Scientist: What surface does this nanobody cover on its target, a beta/gamma crystallin 'Greek key' domain-containing protein from Strophariaceae?

The target sequence is: MHFTTKFSSLLLAIAASAFPAQAAVVSRHELAELSVVFFDDVSLTGASFSPDSLVQGVCNTLPGTWLDRAESVKVGPGFACTFFEFQGCEGPGTSLSGTVNELPMPSLYDNTESFSCNKQI

The starting binder is: QLQLVESGGGLVQAGGSLRLSCTASGSADAMGWFRQGPGKEREFVAYIIISNGSTYYADSVKGRFTISRDNAKNTLYLQMNSLKSEDTAVYYCAARVFIDDKVYWVWGKGTRVTVSS

Colleague: A patch made mostly of loops, mixing acidic and nonpolar side chains. Every structure and outcome here is a computed prediction, not a laboratory measurement. Numbering is sequential along each chain, with no antibody scheme.

Scientist: The baseline is our best design so far. Binder Arg96, in the CDR3 loop, forms a salt bridge with target Glu85 and rests against Pro106. True or false: asparagine in its place would boost affinity.

Colleague: False; predicted affinity drops sharply, and no reliable binding arrangement emerges. Short, neutral asparagine cannot keep the salt bridge, which probably matters.

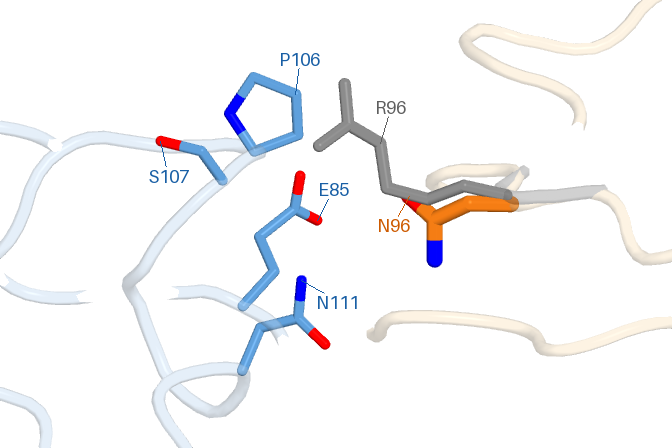
Asparagine (orange) in place of Arg96 (gray), overlaid on the baseline pose, with target Glu85 and Pro106 (blue). Only one of the repeated predictions is pictured each time, with dashes for its possible hydrogen bonds; the text follows the consensus of the predictions, so the two can differ.

Scientist: Does the mutant with leucine in place of Arg96 hold on more tightly?

Colleague: Seemingly not; its modelled grip loosens greatly, leaving its position uncertain. Leucine might suit target Pro106, but offers Glu85 no charge.

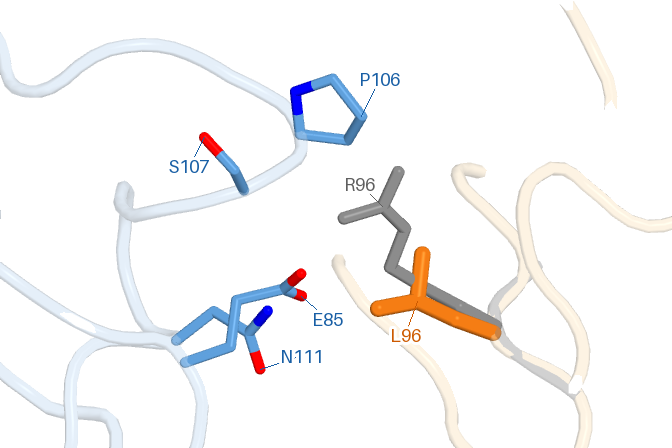
Leucine in place of Arg96, overlaid on the baseline pose, with target Glu85 and Pro106.

Scientist: Binder Trp105, late in CDR3, lies against target Phe86 and hydrogen-bonds to Asn111. Does asparagine in its place improve on the baseline?

Colleague: No, predicted binding declines steeply, with no settled placement. Asparagine can hydrogen-bond, but may be too short here.

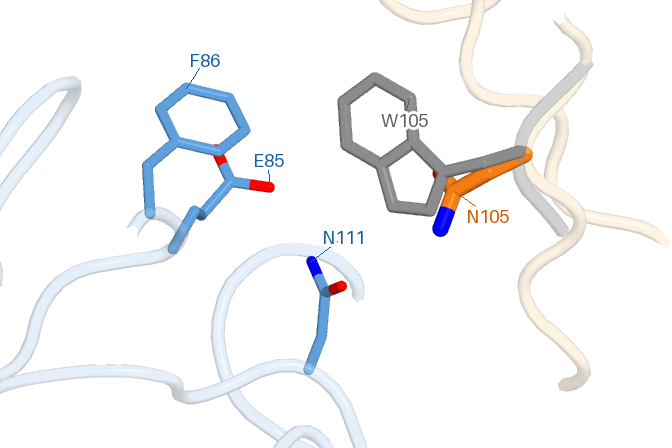
Asparagine in place of Trp105, overlaid on the baseline pose, with target Phe86 and Asn111.

Scientist: Binder Tyr56, beside CDR2, covers target Gly91 and Pro92. Does isoleucine in its place strengthen or weaken the complex?

Colleague: It greatly weakens the predicted complex, leaving the contacts unclear. A flat ring probably fits that glycine-proline stretch better than a branched chain.

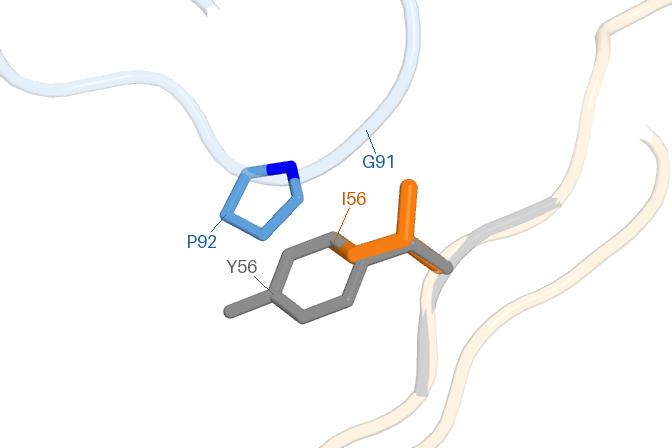
Isoleucine in place of Tyr56, overlaid on the baseline pose, with target Gly91 and Pro92.

Scientist: Would glutamine in place of Arg96, the partner of target Glu85, compromise the binder's hold?

Colleague: Yes, severely, by the prediction, which finds no convincing fit. Glutamine is longer than asparagine, but polarity without charge appears insufficient.

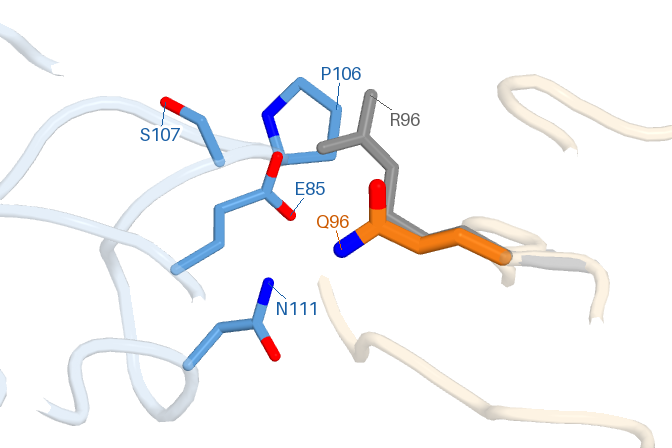
Glutamine in place of Arg96, overlaid on the baseline pose, with target Glu85 and Pro106.

Scientist: True or false: serine in place of that same Arg96 strengthens binding.

Colleague: False; computed binding gets much weaker, and the docking is doubtful. Serine probably sacrifices both the salt bridge and the contact with target Pro106.

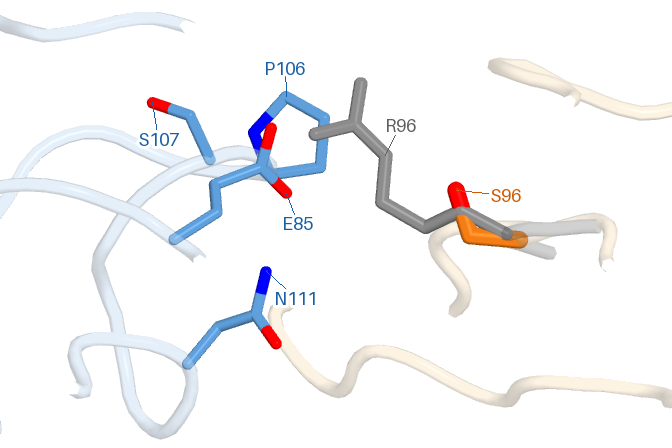
Serine in place of Arg96, overlaid on the baseline pose, with target Glu85 and Pro106.

Scientist: Binder Tyr47, just before CDR2, touches target Glu85, Phe86 and Pro92. True or false: phenylalanine in its place would raise affinity.

Colleague: False; expected affinity falls a long way, without a dependable pose. Only the hydroxyl is removed, suggesting it makes a valuable polar interaction, perhaps with Glu85.

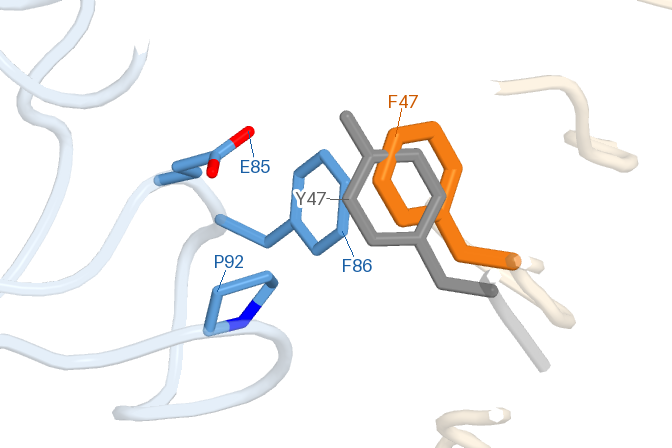
Phenylalanine in place of Tyr47, with target Glu85, Phe86 and Pro92.

Scientist: Binder Val103, in CDR3, sits against target Pro106. Does the mutant with serine in its place grip more tightly?

Colleague: Apparently not; its predicted grip is far looser and its placement unresolved. Small, polar serine probably covers the proline ring poorly.

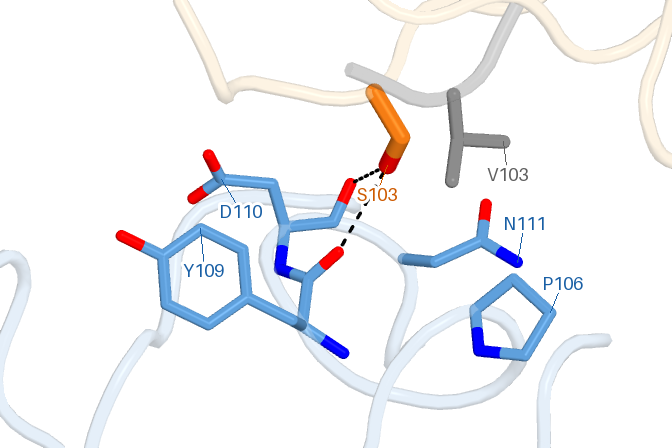
Serine in place of Val103, with target Pro106 and Asn111.

Scientist: Binder Asp101, also in CDR3, only grazes target Met105. Compared with the baseline, does methionine in its place improve binding?

Colleague: Yes, predicted binding improves, and this mutant becomes the baseline. Binder Met101 settles against target Met105, which plausibly prefers a flexible nonpolar neighbour to a short, charged one.

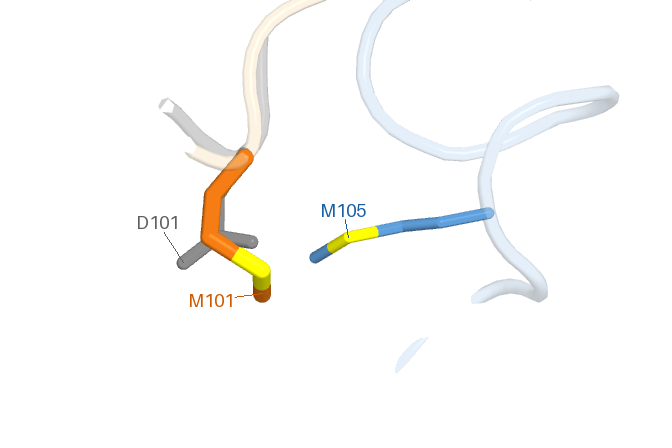
Methionine in place of Asp101, with target Met105 and the earlier binder overlaid on the new pose.

Scientist: Does serine in place of Trp105, which meets target Phe86 and Asn111, strengthen or weaken that complex?

Colleague: It weakens the modelled complex drastically, and no clear arrangement remains. Like asparagine, serine probably lacks the reach.

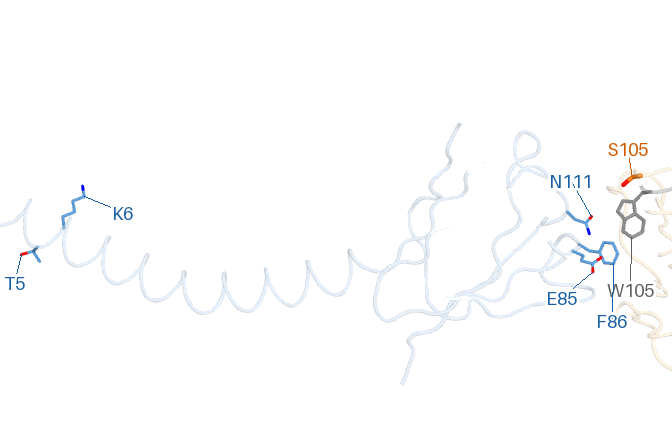
Serine in place of Trp105, with target Phe86 and Asn111.

Scientist: Would histidine in place of Arg96, next to target Glu85 and Pro106, compromise the hold?

Colleague: Yes, the predicted hold suffers badly, with no trustworthy pose. Histidine is shorter and mostly uncharged at neutral pH, so probably pairs poorly with Glu85.

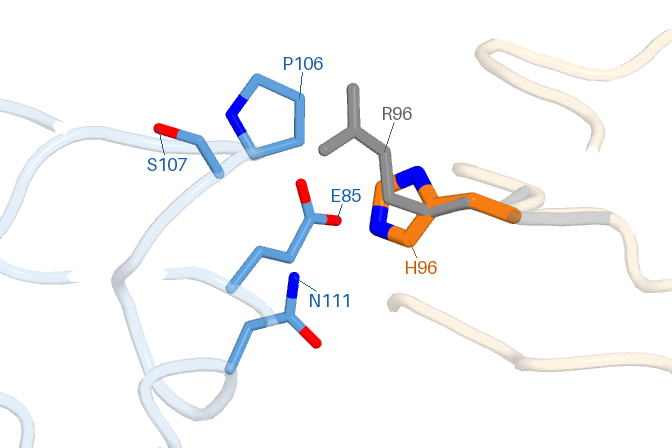
Histidine in place of Arg96, overlaid on the baseline pose, with target Glu85 and Pro106.

Scientist: Binder Asp29, in CDR1, just brushes target Pro106. True or false: leucine in its place strengthens binding.

Colleague: False; predicted binding is far weaker, and the orientation uncertain. So faint a contact doesn't explain that loss.

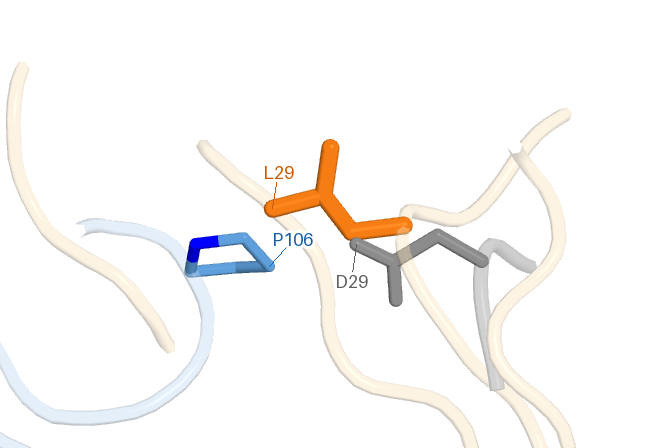
Leucine in place of Asp29, with target Pro106.

Scientist: True or false: methionine in place of Tyr56, over target Gly91 and Pro92, would boost affinity.

Colleague: False; computed affinity plunges, and the interface is poorly defined. As with isoleucine, nonpolar character alone seems unable to replace tyrosine.

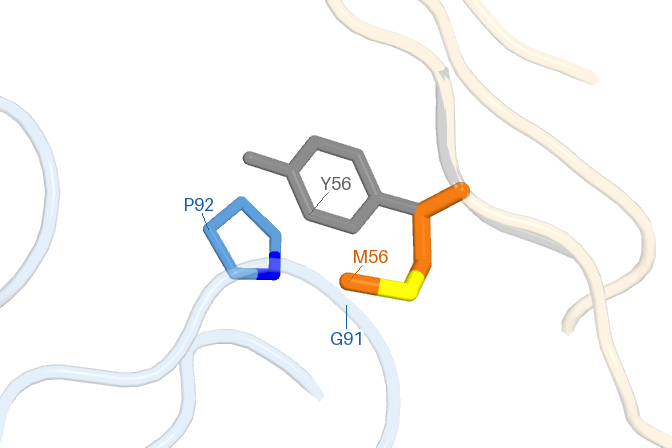
Methionine in place of Tyr56, overlaid on the baseline pose, with target Gly91 and Pro92.

Scientist: Binder Tyr104, in CDR3, has no consistent contact with the target. Does the mutant with histidine in its place hold on more tightly?

Colleague: Seemingly not; its modelled grip slackens greatly, with no firm placement. The contacts don't account for this, though tyrosine might support the loop's shape.

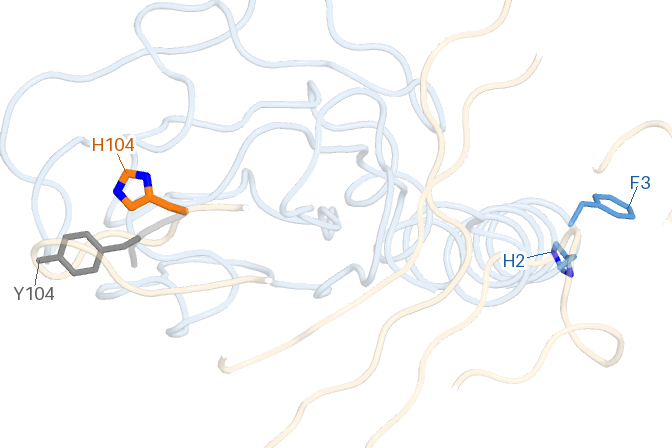
Histidine in place of Tyr104, with target His2 and Phe3.

Scientist: Binder Met101 leans on target Met105. Does arginine in its place bind better than the baseline?

Colleague: Yes, predicted binding improves, so Arg101 joins the baseline. It keeps the Met105 contact and adds a salt bridge to target Glu102. Its hydrocarbon stem probably does methionine's job while its positive tip reaches the acid.

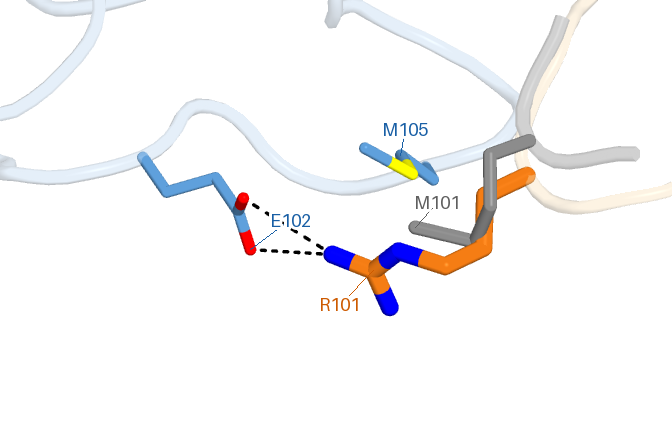
Arginine in place of Met101, with target Glu102 and Met105.

Scientist: Does lysine in place of Trp105, the partner of target Phe86 and Asn111, strengthen or weaken the complex?

Colleague: It strengthens the predicted complex, and the substitution is kept. Lys105 gives up Phe86 but still hydrogen-bonds to Asn111. Elsewhere, binder Arg96 gains packing against target Glu85, and binder Phe44 regains its starting contact with target Gly91. Lysine seems to supply the reach that asparagine and serine lack, and its charge may suit this acidic surface.

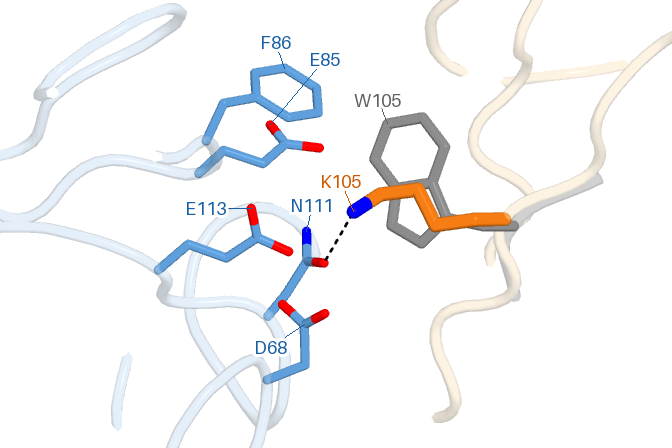
Lysine in place of Trp105, with target Asp68, Phe86, Asn111 and Glu113.

Scientist: Would serine in place of Lys105, with its hydrogen bond to target Asn111, compromise the hold?

Colleague: Yes, the expected hold is far weaker and the pose unreliable, so lysine stays. Again, a short side chain probably cannot span the gap.

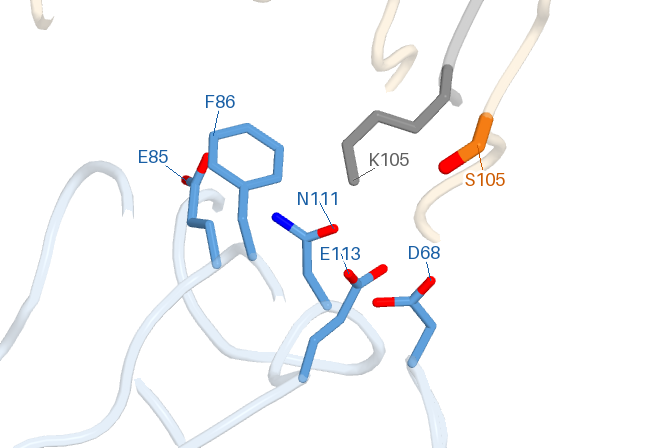
Serine in place of Lys105, with target Asp68, Phe86, Asn111 and Glu113.

Scientist: Which design ranks highest overall?

Colleague: The one with arginine in place of Asp101 and lysine in place of Trp105. Its predicted binding is far better than the starting design's, and its interface is modelled with confidence.

Its sequence is: QLQLVESGGGLVQAGGSLRLSCTASGSADAMGWFRQGPGKEREFVAYIIISNGSTYYADSVKGRFTISRDNAKNTLYLQMNSLKSEDTAVYYCAARVFIDRKVYKVWGKGTRVTVSS

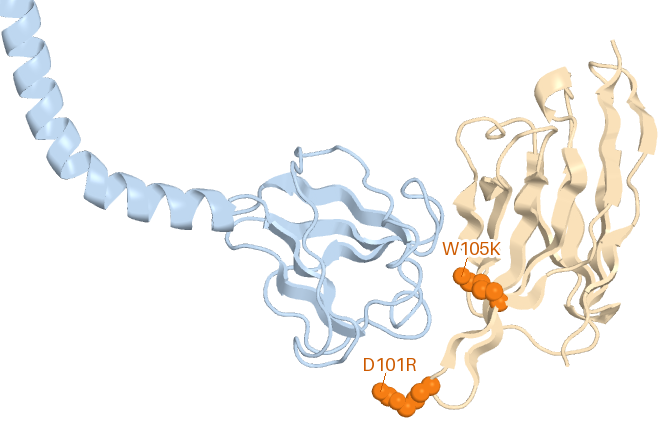
The whole final complex, target pale blue and binder pale orange, with the substituted Arg101 and Lys105 side chains as orange spheres.

Scientist: So what does this target want from a binder?

Colleague: The predictions favor long, positive side chains in CDR3: Arg96 paired with target Glu85, Arg101 reaching target Glu102 while touching Met105, and Lys105 hydrogen-bonding to target Asn111.

They also favor keeping aromatic and nonpolar cover. Binder Tyr47 lies against target Phe86 and Pro92 and, in the final model, hydrogen-bonds to Glu85. Binder Tyr56 covers target Gly91 and Pro92, and binder Val103 meets target Pro106 and Asn111. Binder Phe34 and Phe44 touch target Phe86, and binder Phe98 touches target Met105 and Pro106, though no mutant tests those three phenylalanines.

In the binder, the predictions argue against replacing Arg96, putting short polar residues at 103 or 105, removing the hydroxyl of Tyr47, or trading Tyr56 for a nonaromatic chain. They also favor retaining Asp29 and Tyr104: a residue with little target contact is not necessarily free to change.